The target is the bacterial peptide methionine sulfoxide reductase MsrA.

Target sequence: MEQAMFAGGCFWCMVTPFEELPGIHGIVSGYAGGTVENPTYEQVKTGITGHYEVVQITFDPQLFPYERLLELFWPQIDPTDDGGQFQDRGSQYRTAVFYYNDSQRQAAEASKEQVALSGRFEGPVVTEILPAPVFYRAEEYHQDYHKKNPKHYKEDREQSGRDTFISKHW

Starting nanobody, numbered sequentially along the chain: QVQLQESGGGLVQAGGSLRLSCAASGTISNIDLMGWYRQAPGKEREFVATIDNKLDTLYADSVKGRFTISRDNAKNTVYLQMNSLKPEDTAVYYCAVRDRSLGLELYWGQGTQVTVSS

All structures and shifts in binding here come from computation, and none has been checked by experiment.

We begin with D52N+D56G in the nanobody's CDR2, where both aspartates rest against the target's I48. The pair is predicted to boost binding greatly, and this mutant becomes the parent sequence, the one we build on. N52 now only grazes target G47 and I48, and G56 just brushes I48. Removing two negative charges from beside a hydrophobic side chain may help, but we cannot divide the credit between the replacements.

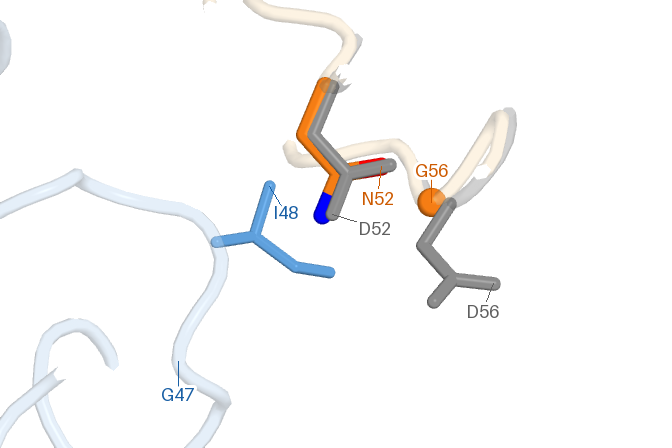
D52N+D56G beside target G47 and I48, with old side chains in gray, new ones in orange and target residues in blue. Only one of the repeated predictions is pictured each time, with dashes for its possible hydrogen bonds; some don't hold up in repeat predictions, and the text doesn't count them.

Next door, T57Y replaces a binder threonine that makes only glancing contact with target I48. Predicted binding diminishes, so we keep the parent sequence. Tyrosine touches I48 just as lightly, while the binder's L58 loses its packing there, which suggests that the ring disturbs its neighbor.

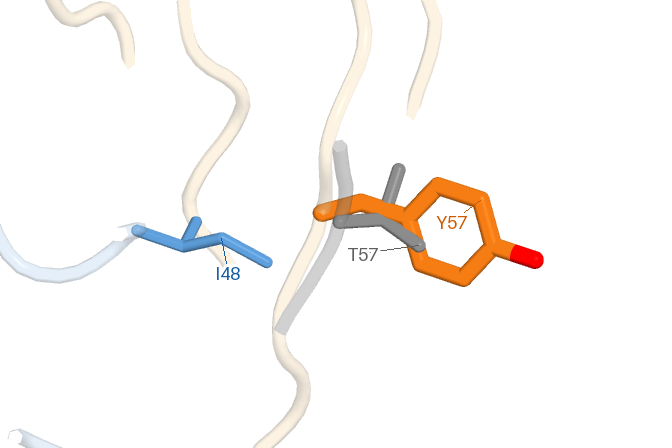
T57Y near target I48.

T57W puts tryptophan in place of that same threonine at the edge of target I48. This is also predicted to diminish binding, and T57 stays. The contact remains faint, so both aromatic rings seem to add bulk without finding a useful surface.

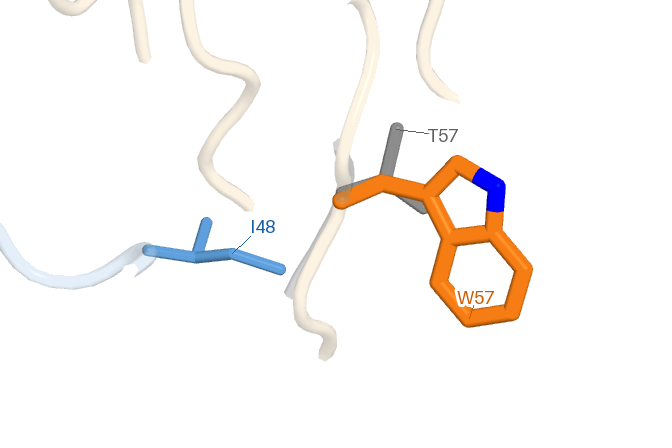
T57W near target I48.

Now take G56V, at the binder glycine that skims target I48. The replacement is predicted to diminish binding sharply, and we discard it. No reliable bound arrangement emerges, so we have no new contacts to read. Perhaps a branched side chain restricts a backbone shape that glycine allows.

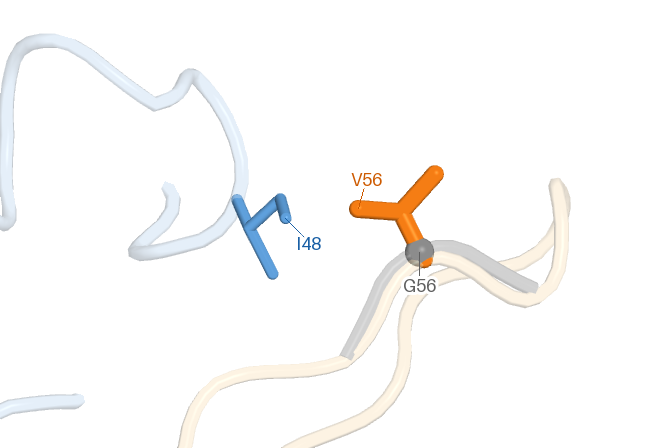
G56V overlaid on the parent's pose, with target I48.

What about G56M, which offers a flexible side chain where glycine hardly reaches target I48? Again, modelled binding is greatly diminished, and glycine is retained. Methionine does pack against I48, so the cost probably lies in crowding or loop shape, outweighing the added contact.

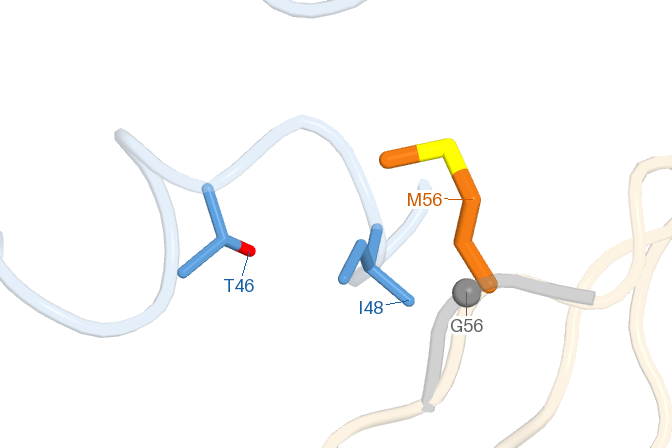
G56M with target T46 and I48.

We move to CDR3 for R98G. In the parent sequence, this arginine donates a hydrogen bond to the backbone of target G33. Its removal is predicted to diminish binding severely, so R98 remains. The mutant cannot be placed on the target with confidence. Arginine plausibly anchors CDR3 to this target loop, whereas glycine has no reach and may loosen CDR3 as well.

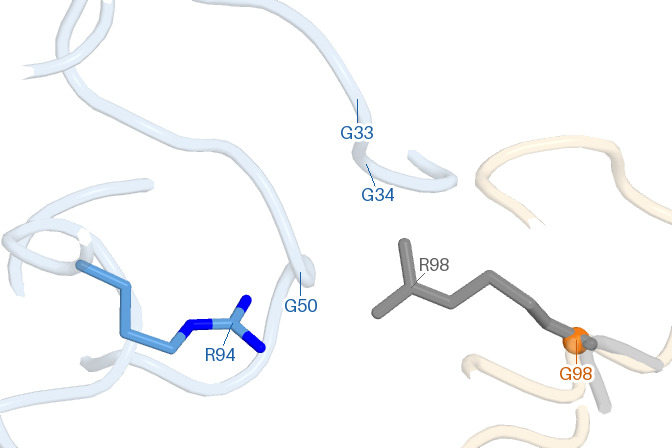
R98G overlaid on the parent's pose, with target G33, G34, G50 and R94.

Back in CDR2, G56H introduces a polar ring where glycine lightly meets target I48. We see a large drop in predicted binding and leave the parent sequence alone. The bound position is uncertain here too. With branched, flexible and polar side chains all faring badly, the likely issue is having a side chain at all.

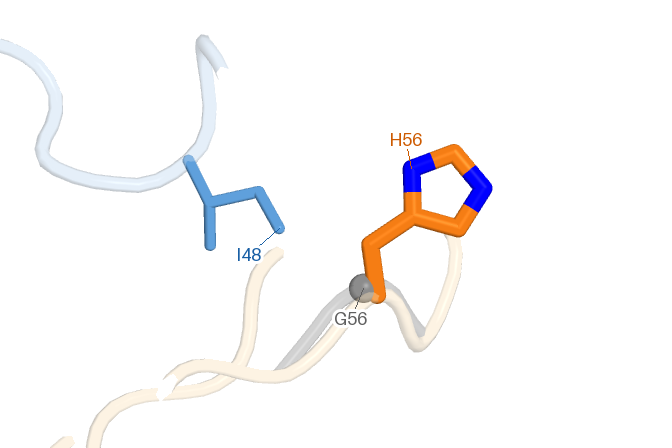
G56H beside target I48.

K54D reverses the charge of a CDR2 residue that has no consistent contact with the target. It is predicted to boost binding, and it joins the parent sequence. Aspartate finds no lasting partner either, so contacts do not explain the gain. Longer-range electrostatics or a change in the loop's preferred shape are possibilities.

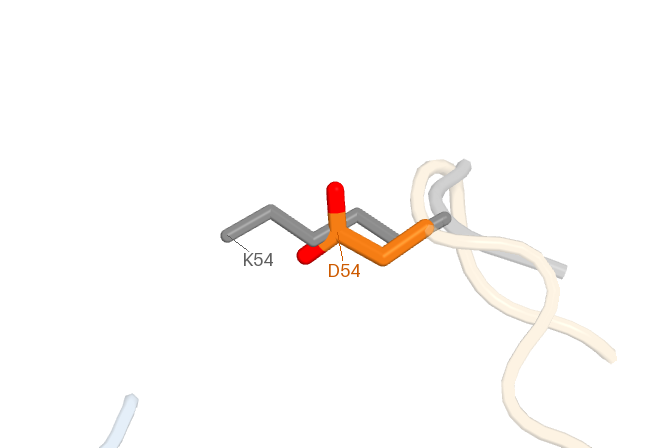
K54D, with no target residue close enough to be drawn.

In CDR1, L33V shortens a leucine that lies against target T35. The prediction is diminished binding, so leucine stays. Valine still packs on T35. The binder's R98 even gains packing and a backbone hydrogen bond with target G50, and its R100 gains a hydrogen bond to target Y52. These additions do not account for the loss, though leucine's longer reach may simply fit T35 better.

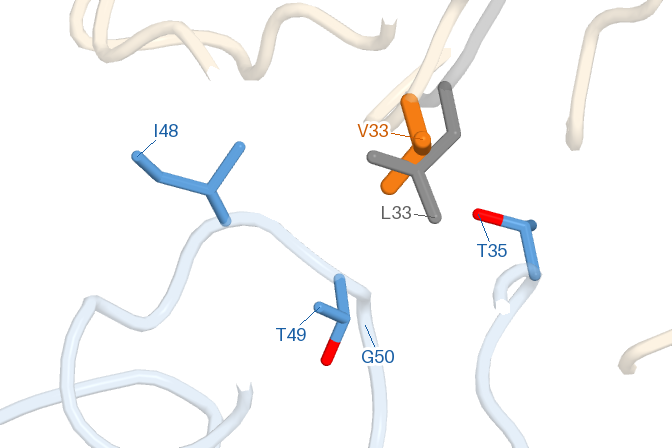
L33V with target T35, I48, T49 and G50.

T50L changes a CDR2 threonine that lightly touches target T35 and I48. Binding is predicted to get a boost, and we carry this replacement forward. Leucine brushes target T35, V36, I48 and T49, and the binder's framework Y37 gains a hydrogen bond to T35. A larger nonpolar side chain may fill the space between these two target loops and help seat the framework.

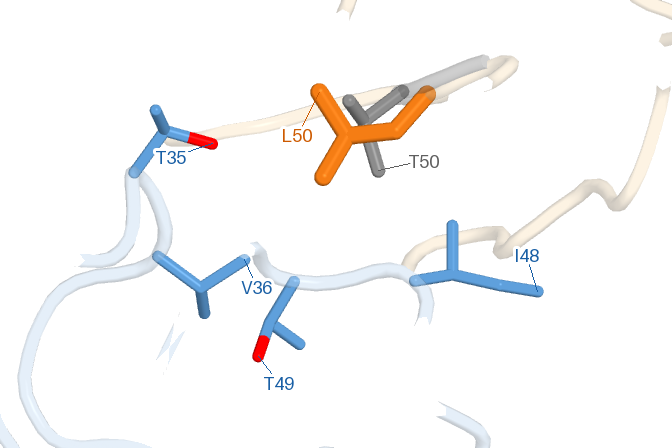
T50L among target T35, V36, I48 and T49.

With N52A, we trim the binder asparagine that grazes target G47 and I48. This is predicted to diminish binding, and we keep N52. Alanine holds no steady contact with the target. Asparagine's light touch may therefore matter, or its amide may help organize CDR2.

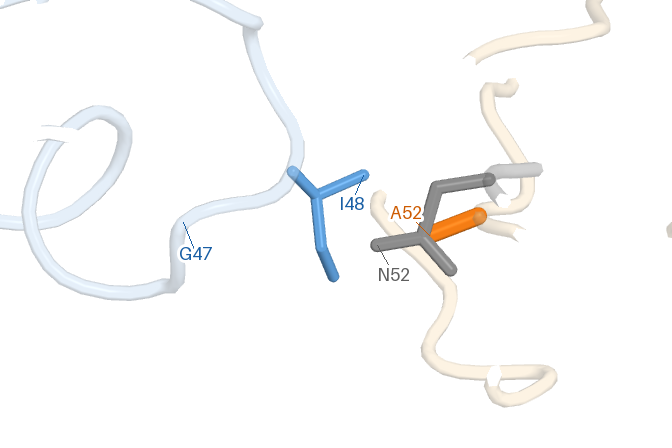
N52A near target G47 and I48.

G56I places isoleucine at the binder glycine, still in marginal contact with target I48. Computed binding diminishes steeply, and the mutant is set aside. Both I56 and the binder's N52 now pack against I48. As with methionine, closer packing accompanies a poorer result, consistent with a loop that needs glycine's small size or backbone freedom.

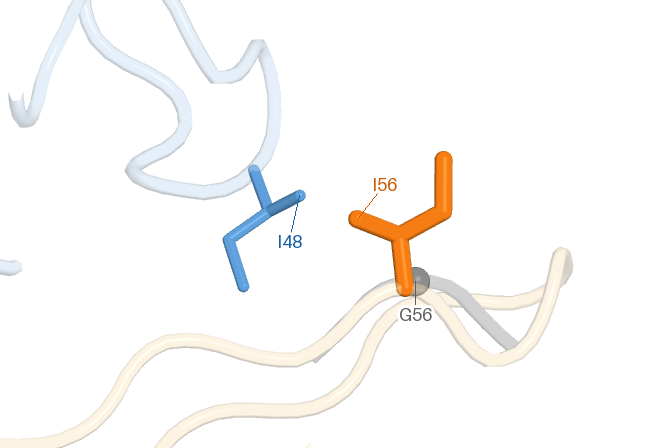
G56I beside target I48.

Consider L58K+R98N. The binder's L58 packs against target Q43, in a helix, and I48, while R98 hydrogen-bonds to the backbone of target G33. Together, the replacements are predicted to diminish binding greatly, and neither is kept. There is no dependable model of this complex. Lysine brings charge to a packing site and asparagine lacks arginine's reach, so either or both could be responsible.

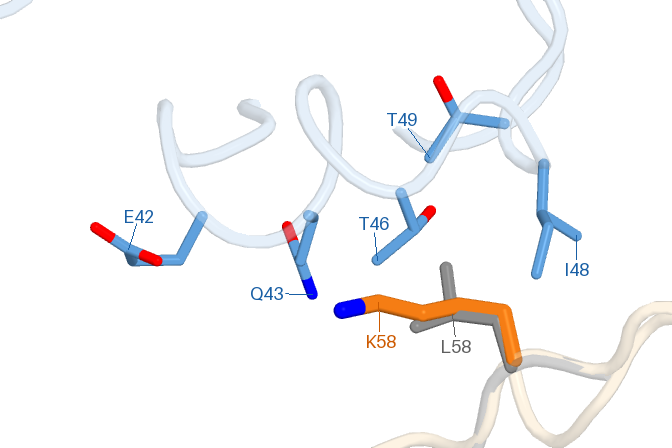
L58K, from the double mutant overlaid on the parent's pose, with target E42, Q43, T46, I48 and T49.

L104F alters a CDR3 leucine nestled against target L130, in a strand, and P133, in a loop. Phenylalanine is predicted to diminish binding by a wide margin, so we stay with leucine. The ring keeps both contacts and adds target G33 and F98, which leaves the loss unexplained by contacts alone. Accommodating a rigid ring may strain the fit elsewhere.

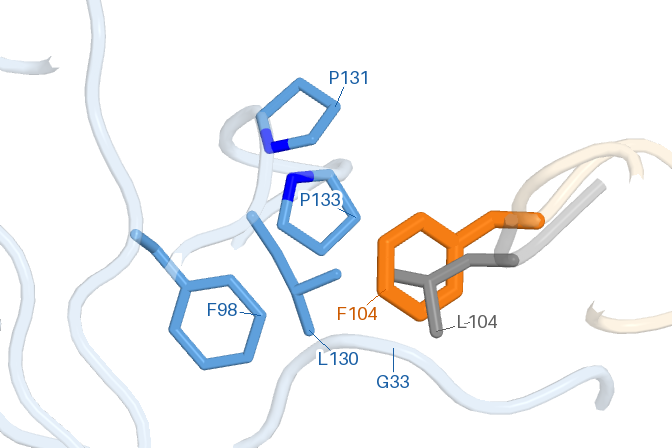
L104F with target G33, F98, L130, P131 and P133.

R100V+L104W changes two CDR3 residues. R100 forms a salt bridge with target E128 while lying near the like-charged target R94, and L104 rests on target L130 and P133. Predicted binding is heavily diminished, and the parent sequence stands. The mutant has no trustworthy placement. Valine cannot form the salt bridge, and tryptophan may share phenylalanine's difficulty with bulk, but we cannot separate those effects.

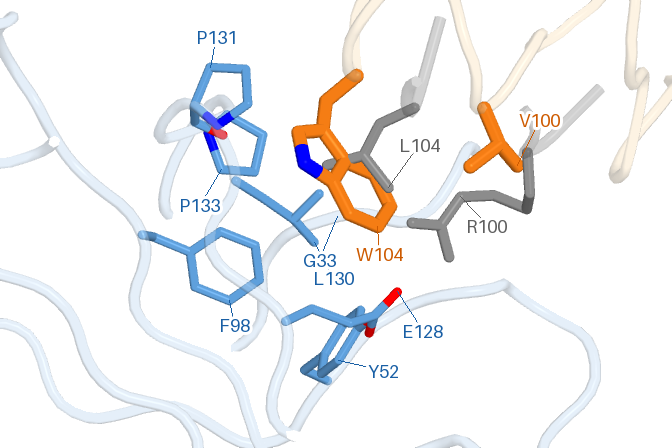
R100V+L104W with target G33, Y52, F98, E128, L130, P131 and P133.

The best design overall thus carries T50L+D52N+K54D+D56G, a combination predicted to boost binding greatly over the starting nanobody.

Its sequence is: QVQLQESGGGLVQAGGSLRLSCAASGTISNIDLMGWYRQAPGKEREFVALINNDLGTLYADSVKGRFTISRDNAKNTVYLQMNSLKPEDTAVYYCAVRDRSLGLELYWGQGTQVTVSS

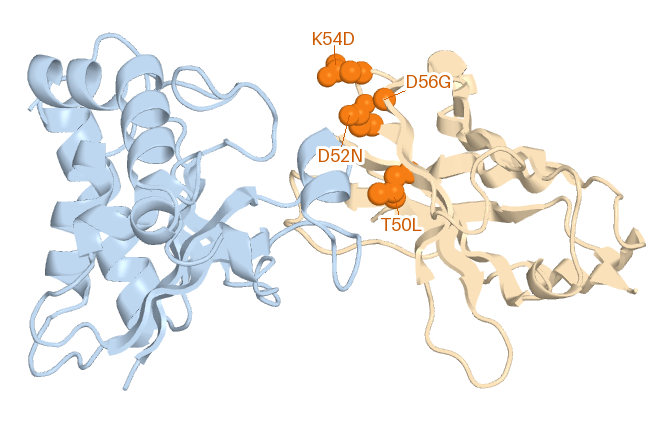
The whole final complex, with the target in pale blue, the binder in pale orange and side chains that differ from the start as orange spheres.

So what does MsrA want from a binder? In the confidently modelled final complex, the binder's L33 and L106 pack against target T35, its Y37 hydrogen-bonds to that threonine, and its F47 covers target V36. Binder L58 lies across target Q43 and I48. In CDR3, the predictions favor arginine at 98 to reach the target's G33 backbone, and leucine at 104 against target L130 and P133. Binder R100 supplies a salt bridge to target E128, although its contribution is never tested alone.

In CDR2, the predictions favor leucine at 50, asparagine at 52, aspartate over lysine at 54 and, especially, glycine at 56. They argue against adding a side chain at binder position 56, putting aromatic rings at 57 or 104, or shortening L33, N52 or R98. On this surface, they favor a loop with room to settle, and extra contacts alone are a poor guide to predicted binding.